# Antibody Fv edits against an Allomuricauda sorting domain protein

The target is the secretion system C-terminal sorting domain-containing protein from Allomuricauda.

Target sequence: MKKIYFVLLMALPLFSYGQDLVTVNNEPVQELKGFKMYPNPAYGSEVYITTETNGTKDVKVYDVFGEVVLTKRISTNTLDISRLVPGVYVLQVTERKKTMTRKLVVK

Starting Fv, numbered sequentially along each chain: VH: QVQLVQSGAEVKKPGSSVKVSCKASGGTYTNYIISWVRQAPGQGLEYLGWIRPTTGSTKYNEKFKGRVTITADKSTSTAYMELSSLRSEDTAVYYCARLDENIEEFGVTFYWGQGTMVTVSS VL: DVVMTQSPLSLPVTLGQPASISCRSSQSFPHDIAEIYMYWFQQRPGQSPRRLIYKVSNLDSGVPDRFSGSGSGTDFTLKISRVEAEDVGVYYCMQLLQFPWTFGQGTKLEIK

Modelled complex:
């Protein structure tokens, strides 16, 4: 299963930067208008992700070593994070080919 | 307390392979990686790659493209780094390092093995 | 790859005098994550590296308070206010921002 996930990631034009997406692309802040993610820090099992559009979102969550630990497509504004252990993560949200990256703290 | 103990020094001929072991003991944190760094004599430190033993996922420095294989055996708490097609410039001390994700309080915590000298000579 | 460039590479210092080591990154560390991904290591002769400073400026356990780290963006600095004999070794900055994770070239600190 995990090797299949790595092959799928490598099938996307995933350059070296993919493992540490938290890093260098201090991305254009205008990519997802109205982006909000709360609560942060998160103490429960869910976070709420909203934009002006509130469309379907592809969400990837990376740990600090750049490994993807959660991948979800959400059509609501709710992301289930119950599988994440406490720690610091980088969340990447794509909506209609626009991408926003945000630090997520799980408590 | 986390401790990493590596296998002993090796002398190899060009074109051969070397496999260095790293046995971990101690610690209760489970979401860690085991990484490998080398240091040529009188030179700096250079990352080879890492493995997450719980999942088997790996990451490799493309500089070593296909010459490095990192594995882990959970039953013995041992990670391995194999470097193939050895050249004289692969002569270095090879370190394993365990990285624990403690960002909120202590950053990433590094636990280093003692190093393994690998000498590649004719 | 992110290149970390240290200066100086050789640092002979008289006991009791200050020392300063600079580290420049080829890529900027965004302000809110630099503290997560910027480290300094000390390697004494014949030993494995030791984390000295984590998150830019935090001293690891057992590190004397005469050491300090600072910086942001692309420029980071390690200072020793009064060099002591036990400080001899090689100092490395390191980034965890992008794999492969990279170290500076090292600064060899020696007593004159």
């Amino acid at each position: 299963m995990k090797k299949i996930y790595f092959v799928l990631l490598m099938a996307l034009p995933l350059f070296s930067y993919g493992q540490d997406l938290v890093t260098v692309n201090n991305e254009p802040v205008q990519e997802l208008k109205g982006f909000k993610m709360y609560p942060n820090p998160a103490y429960g099992s869910e976070v709420y992700i909203t934009t002006e559009t509130n469309g379907t979102k592809d969400v990837k969550v990376y740990d600090v070593f750049g490994e993807v630990v959660l991948t979800k497509r959400i059509s609501t504004n709710t992301l289930d994070i119950s599988r994440l252990v406490p720690g610091v993560y980088v969340l990447q949200v794509t909506e209609r080919k626009k991408t926003m990256t945000r630090k997520l703290v799980v408590k | 307390q986390v401790q990493l103990v590596q296998s002993g020094a090796e002398v190899k001929k060009p074109g051969s392979s070397v496999k260095v072991s790293c046995k971990a003991s101690g610690g209760t944190y489970t979401n860690y990686i085991i990484s490998w760094v080398r240091q040529a004599p009188g030179q700096g430190l250079e990352y080879l790659g890492w493995i997450r033993p719980t999942t088997g996922s790996t990451k490799y420095n493309e500089k070593f493209k296909g010459r490095v294989t990192i594995t882990a055996d959970k039953s013995t708490s041992t990670a391995y780094m194999e470097l193939s097609s050895l050249r004289s410039e692969d002569t270095a001390v090879y370190y394993c390092a365990r990285l624990d994700e403690n960002i909120e309080e202590f950053g990433v915590t590094f636990y280093w093995g003692q190093g393994t000298m690998v000498t590649v000579s004719s | 790859d992110v290149v970390m460039t240290q200066s100086p590479l050789s640092l002979p210092v008289t006991l009791g005098q200050p020392a300063s080591i600079s580290c420049r990154s080829s890529q900027s560390f965004p302000h809110d994550i630099a503290e997560i991904y910027m480290y300094w290591f000390q390697q004494r002769p014949g030993q494995s590296p030791r984390r000295l400073i984590y998150k830019v400026s935090n001293l690891d356990s057992g590190v004397p308070d005469r050491f300090s780290g600072s910086g942001s963006g692309t420029d980071f600095t390690l200072k020793i206010s009064r060099v002591e004999a036990e400080d001899v070794g090689v100092y490395y900055c390191m980034q965890l921002l992008q794999f492969p994770w990279t170290f500076g070239q090292g600064t060899k600190l020696e007593i004159k």

All structures and effects described here come from computation, and none from experiment.

## Heavy E101F

Introducing heavy E101F into CDR-H3 leaves predicted affinity about the same. Heavy Glu101 lies against target Val64 and Phe65, near the like charge of target Asp63. Phenylalanine removes that charge and, in a shifted pose, meets target Val64 and Val88, while heavy Phe106 replaces heavy Glu104 against the latter. Relieving the apparent repulsion brings no net benefit, and the parent sequence stays.

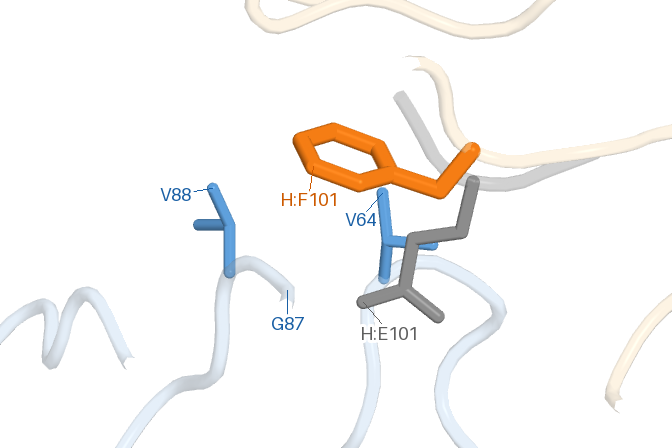
Heavy E101F beside target Val64, Gly87 and Val88, with the old side chain gray, the new one orange and target residues blue. These views use one predicted model apiece and draw its polar contacts as dashes; the discussion ignores those that don't recur across predictions.

## Heavy I33V, light Q98L and light W101Y

Under heavy I33V with light Q98L and W101Y, modelled affinity holds steady. Heavy Val33 rests on target Phe65 as isoleucine does. Light position 98 exchanges contact with target Tyr17 for a glancing touch on target Leu21. Light Tyr101 hydrogen-bonds to the backbone of target Phe65 in place of tryptophan's packing, and heavy Trp50 moves against that residue. These exchanges may cancel out, and none of the edits is kept.

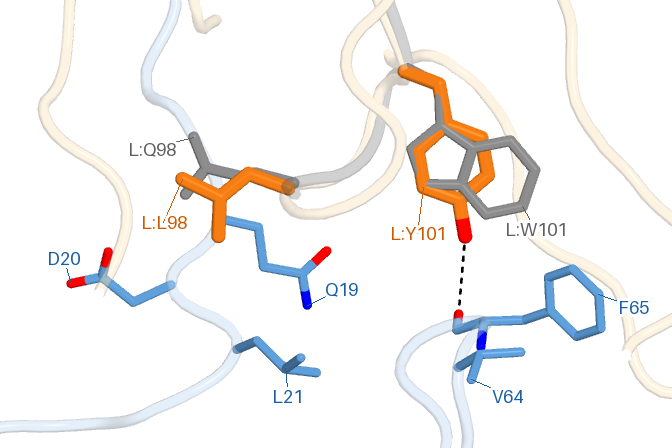
Light Q98L and W101Y with target Gln19, Asp20, Leu21, Val64 and Phe65.

## Heavy E104R and light L96I

For the mutant with heavy E104R and light L96I, computed binding is on a par with the parent sequence, which is retained. Heavy Arg104 gives up glutamate's contact with target Val88, and light Ile96 only grazes the target. As the pose shifts, heavy Lys59 forms salt bridges with target Asp20 and Glu67, while heavy Arg52 loses its bridge to the latter. Charge pairing seems rearranged without being improved.

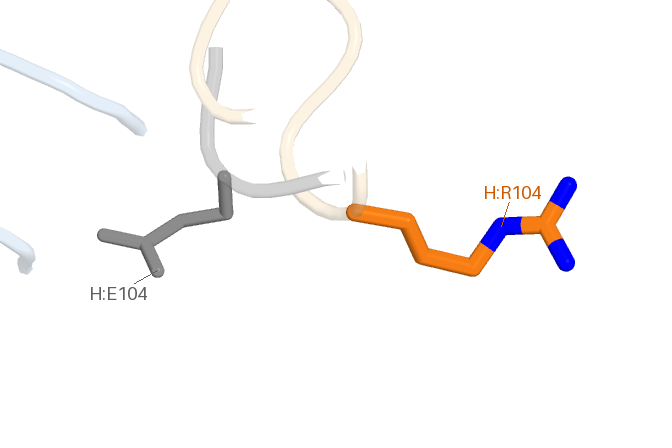
Heavy E104R, with no target residue near enough to be drawn.

## Heavy I33V and E101L

Introducing heavy I33V and E101L preserves the expected affinity. Heavy Val33 maintains contact with target Phe65, and heavy Leu101 sits against target Val64 and Gly87. Heavy Ile103 reaches target Pro86 and heavy Phe106 reaches target Val88 and Val105, while heavy Glu104 loses its contact. Again a hydrophobic residue at heavy position 101 offers no evident advantage, and the parent sequence stands.

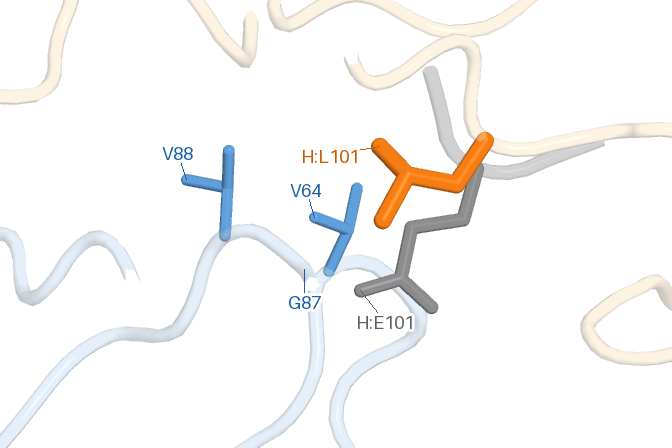
Heavy E101L beside target Val64, Gly87 and Val88.

## Heavy R52V, heavy L99Y and light L96F

Under heavy R52V and L99Y with light L96F, predicted affinity falls sharply, and the edits are dropped. In the parent sequence, heavy Arg52 pairs with target Asp63 and Glu67, and heavy Leu99 lies against target Phe65. Valine cannot form those salt bridges, and the new rings may crowd the interface. The mutant has no reliable pose, however, so neither explanation can be checked.

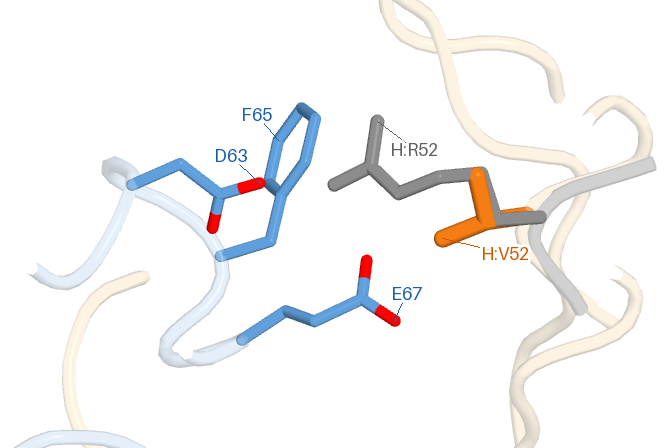
Heavy R52V laid onto the parent sequence's pose, with target Asp63, Phe65 and Glu67.

## Heavy I33V and light W101F

For heavy I33V with light W101F, the result is a gain in predicted binding. Both smaller side chains still touch target Phe65. In the shifted pose, heavy Trp50 also meets that residue and hydrogen-bonds to its backbone, and heavy Lys59 reaches target Gly66. Heavy Glu101 moves away from target Asp63, and heavy Glu104 leaves target Val88.

Trimming these hydrophobic side chains may let target Phe65 settle more snugly. Earlier mutants containing heavy I33V only tie, which hints at a role for light Phe101, but neither edit is tested alone. Both enter the parent sequence.

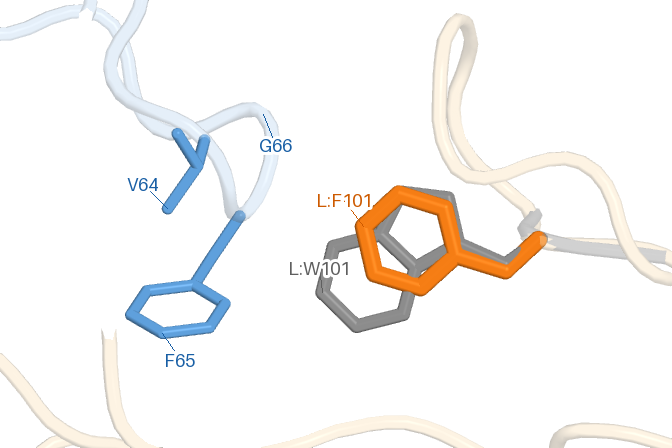
Light W101F beside target Val64, Phe65 and Gly66.

## Light Y37Q

Introducing light Y37Q into CDR-L1 keeps modelled affinity about level. Tyrosine lies against target Val90, whereas glutamine finds no lasting partner. Heavy Lys59 and light Ile36 also lose contacts, but light Glu35 gains a salt bridge to target Lys103 and heavy Ile103 meets target Gly87. These gains plausibly offset the losses. The parent sequence keeps its tyrosine.

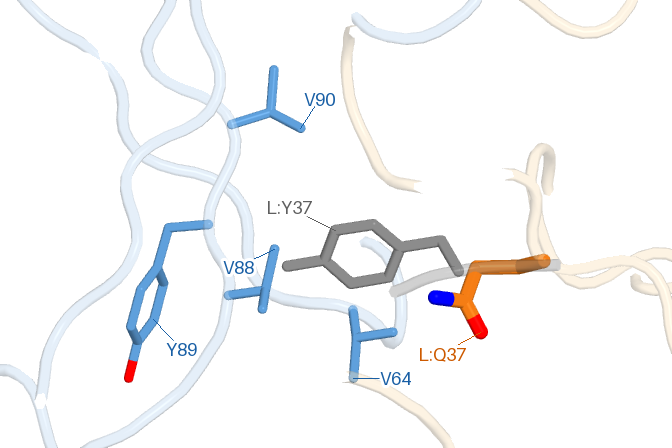
Light Y37Q with target Val64, Val88, Tyr89 and Val90.

## Heavy Y32D, heavy F106L and light F101L

Under heavy Y32D and F106L with light F101L, computed affinity goes down. Heavy position 32 only brushes target Phe65, before and after. Heavy Leu106 holds target Val88 and Val105 but misses target Lys107. Target Phe65 loses both its contact with light position 101 and its hydrogen bond with heavy Trp50. Leucine may lack the reach of the rings it replaces, though the loss cannot be assigned to one edit. The mutant is set aside.

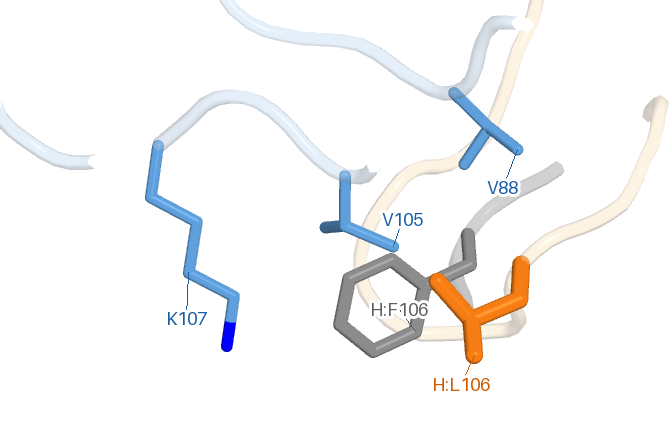
Heavy F106L beside target Val88, Val105 and Lys107.

## Heavy W50K and light I33D

The mutant with heavy W50K and light I33D shows a large loss in predicted binding and is discarded. In the parent sequence, heavy Trp50 spans target Phe65 and Glu67, and light Ile33 leans on target Lys103. The new charges look complementary to those neighbours, yet the mutant cannot be placed on the target with confidence. Charge pairing may be a poor substitute for the lost nonpolar surface.

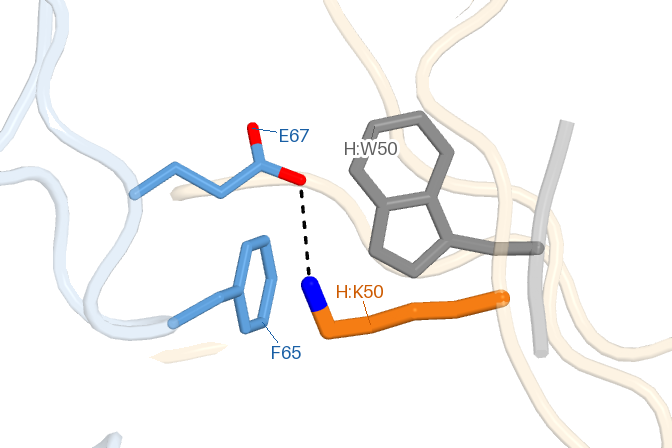
Heavy W50K with target Phe65 and Glu67.

## Heavy F106E

Introducing heavy F106E into CDR-H3 raises predicted affinity. Phenylalanine touches target Val88, Val105 and Lys107. Glutamate keeps the first of these contacts and forms a salt bridge with target Lys103. Its methylene groups can lie on the hydrophobic strand while its carboxylate reaches the lysine, which probably explains the gain. This single edit is carried forward.

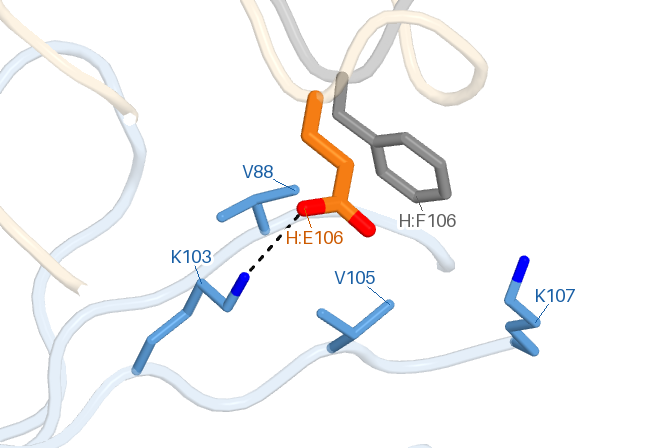
Heavy F106E among target Val88, Lys103, Val105 and Lys107.

## Light H31E and N58T

Under light H31E and N58T, expected affinity goes up, and both edits are kept. Neither position touches the target consistently, before or after, so direct contacts do not explain the result. The pose shifts, bringing heavy Asn31, Glu101 and Ile103 against target Phe65, Val88 and Lys107, respectively. Heavy Trp50 releases target Phe65, and heavy Glu106 leaves target Val88. Longer-range attraction between light Glu31 and target Arg102 may contribute.

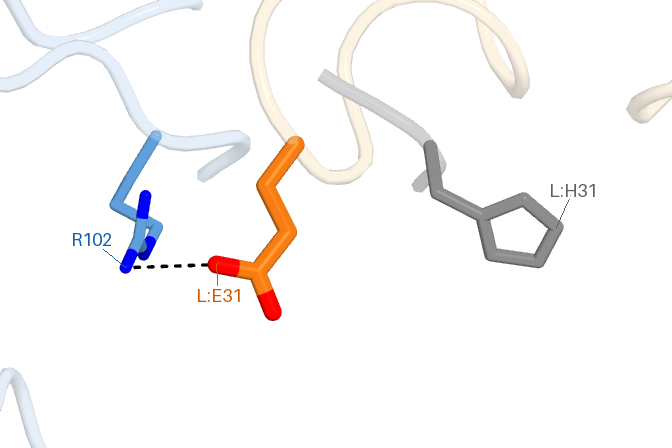
Light H31E with target Arg102.

## Light P30Y, I36F and K55E

For light P30Y, I36F and K55E, modelled binding shows a loss relative to the parent sequence, which stays. Light Tyr30 gains contact with target Pro28, light Phe36 keeps isoleucine's contacts with target Val88 and Lys103, and light Glu55 removes a like charge near that lysine. These changes look favorable and do not account for the decline. The bulkier rings may displace CDR-L1, where light Asp32 trades its hydrogen bond to the backbone of target Lys103 for a salt bridge with target Arg102.

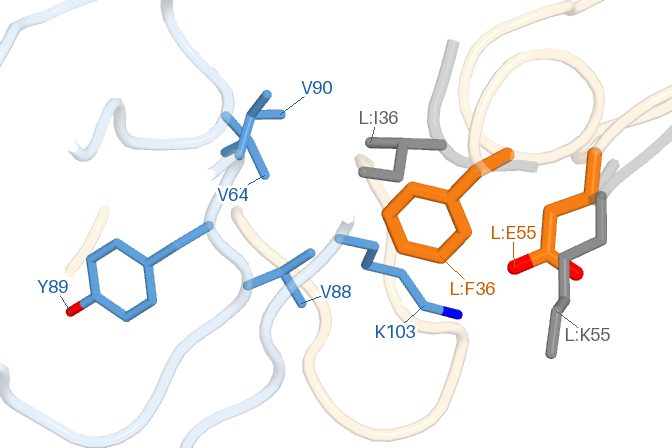
Light I36F and K55E with target Val64, Val88, Tyr89, Val90 and Lys103.

## Heavy I103N and light E35A

Introducing heavy I103N and light E35A lowers computed affinity. Heavy Ile103 covers target Pro86, Gly87 and Lys107, whereas asparagine touches the glycine and hydrogen-bonds to the proline's backbone. Light Ala35 loses the salt bridge to target Lys103, and heavy Glu106 no longer lies against that lysine or target Val105. Reduced packing, lost charge pairing or both could be responsible. Neither edit is retained.

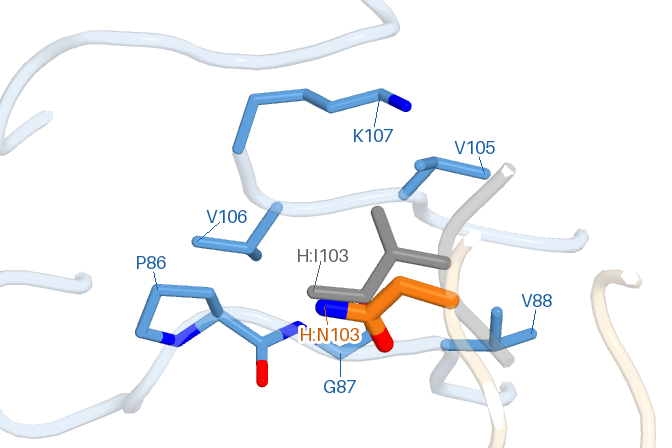
Heavy I103N beside target Pro86 to Val88 and Val105 to Lys107.

## Heavy D100R, E101S and N102R

Under heavy D100R, E101S and N102R, predicted affinity drops steeply, and the parent sequence stands. Heavy Glu101 by now fits against target Val64, Gly87 and Val88 and hydrogen-bonds to the backbone of the last. The shorter serine only skims this patch. The arginines, like the residues they replace, hardly reach the target, but they make CDR-H3 much more positive near a lysine-bearing strand. Repulsion may therefore compound the lost contacts.

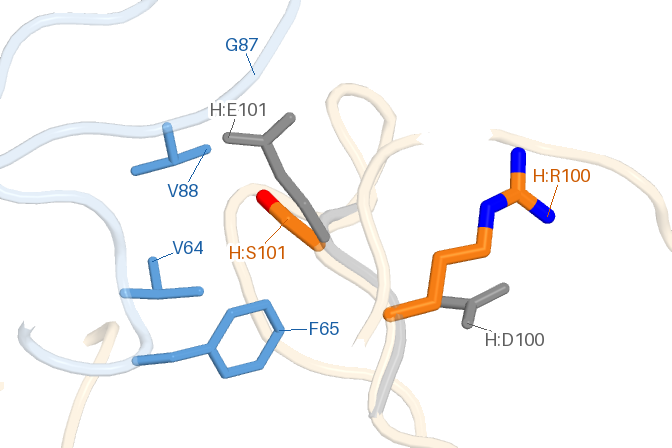
Heavy E101S and D100R with target Val64, Phe65, Gly87 and Val88.

## Heavy N31S, heavy V108L and light D32E

For heavy N31S and V108L with light D32E, the result is a gain in modelled binding, and all are kept. Heavy Ser31 draws back from target Phe65, and heavy Leu99 loses contact with it. Heavy Leu108 meets target Val64 and Phe65 as valine does. Light Glu32 keeps aspartate's hydrogen bond to the backbone of target Lys103 but not its packing. Leucine may fill its space better, though the contacts offer no clear explanation.

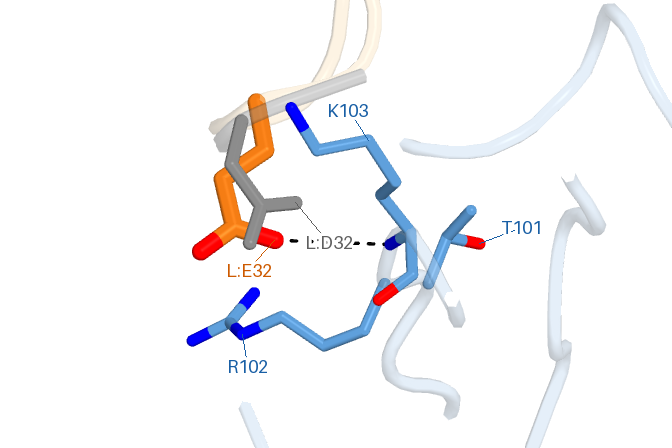
Light D32E beside target Thr101, Arg102 and Lys103.

## What the target wants from a binder

The best design overall is: VH: QVQLVQSGAEVKKPGSSVKVSCKASGGTYTSYVISWVRQAPGQGLEYLGWIRPTTGSTKYNEKFKGRVTITADKSTSTAYMELSSLRSEDTAVYYCARLDENIEEEGLTFYWGQGTMVTVSS VL: DVVMTQSPLSLPVTLGQPASISCRSSQSFPEEIAEIYMYWFQQRPGQSPRRLIYKVSTLDSGVPDRFSGSGSGTDFTLKISRVEAEDVGVYYCMQLLQFPFTFGQGTKLEIK

It carries heavy N31S, I33V, F106E and V108L with light H31E, D32E, N58T and W101F. Its predicted binding is far better than that of the starting Fv, and its interface is modelled with confidence.

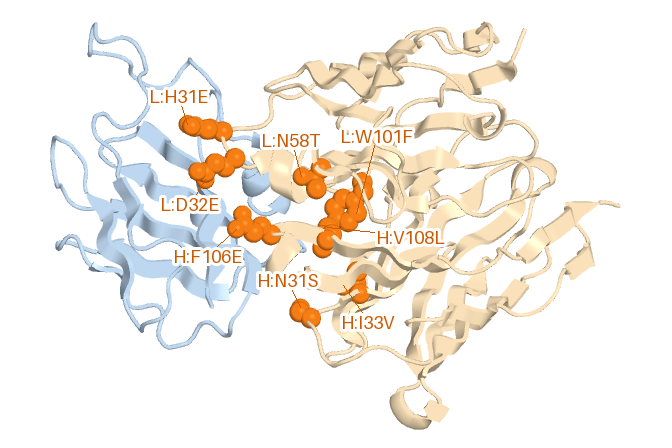
The final complex, with the target pale blue, the binder pale orange and side chains that differ from the start as orange spheres.

The predictions favor a hydrophobic lining around target Val64 and Phe65, supplied by heavy Val33, heavy Leu108 and light Tyr37. The flanking target Asp63 and Glu67 pair with the positive heavy Arg52, while heavy Trp50 offers target Glu67 an aromatic face and heavy Ser57 offers it a hydrogen bond.

From target Pro86 to Val90, they favor aliphatic contact from heavy Ile103 and light Ile33 and Ile36. Heavy Glu101 is long enough both to lie on this patch and to hydrogen-bond to its backbone. The target's basic strand suits acidic partners: in the final model, light Glu31 pairs with target Arg102, heavy Glu106 and light Glu35 pair with target Lys103, and light Glu32 bonds to that lysine's backbone.

The changes to avoid are inferred from combined edits, so each is less certain alone. The predictions disfavor removing heavy Arg52, placing charges at heavy Trp50 and light Ile33, and making CDR-H3 positive. Less severely, they disfavor adding bulky rings to CDR-L1, reducing light Phe101 to leucine, and giving up heavy Ile103 and light Glu35.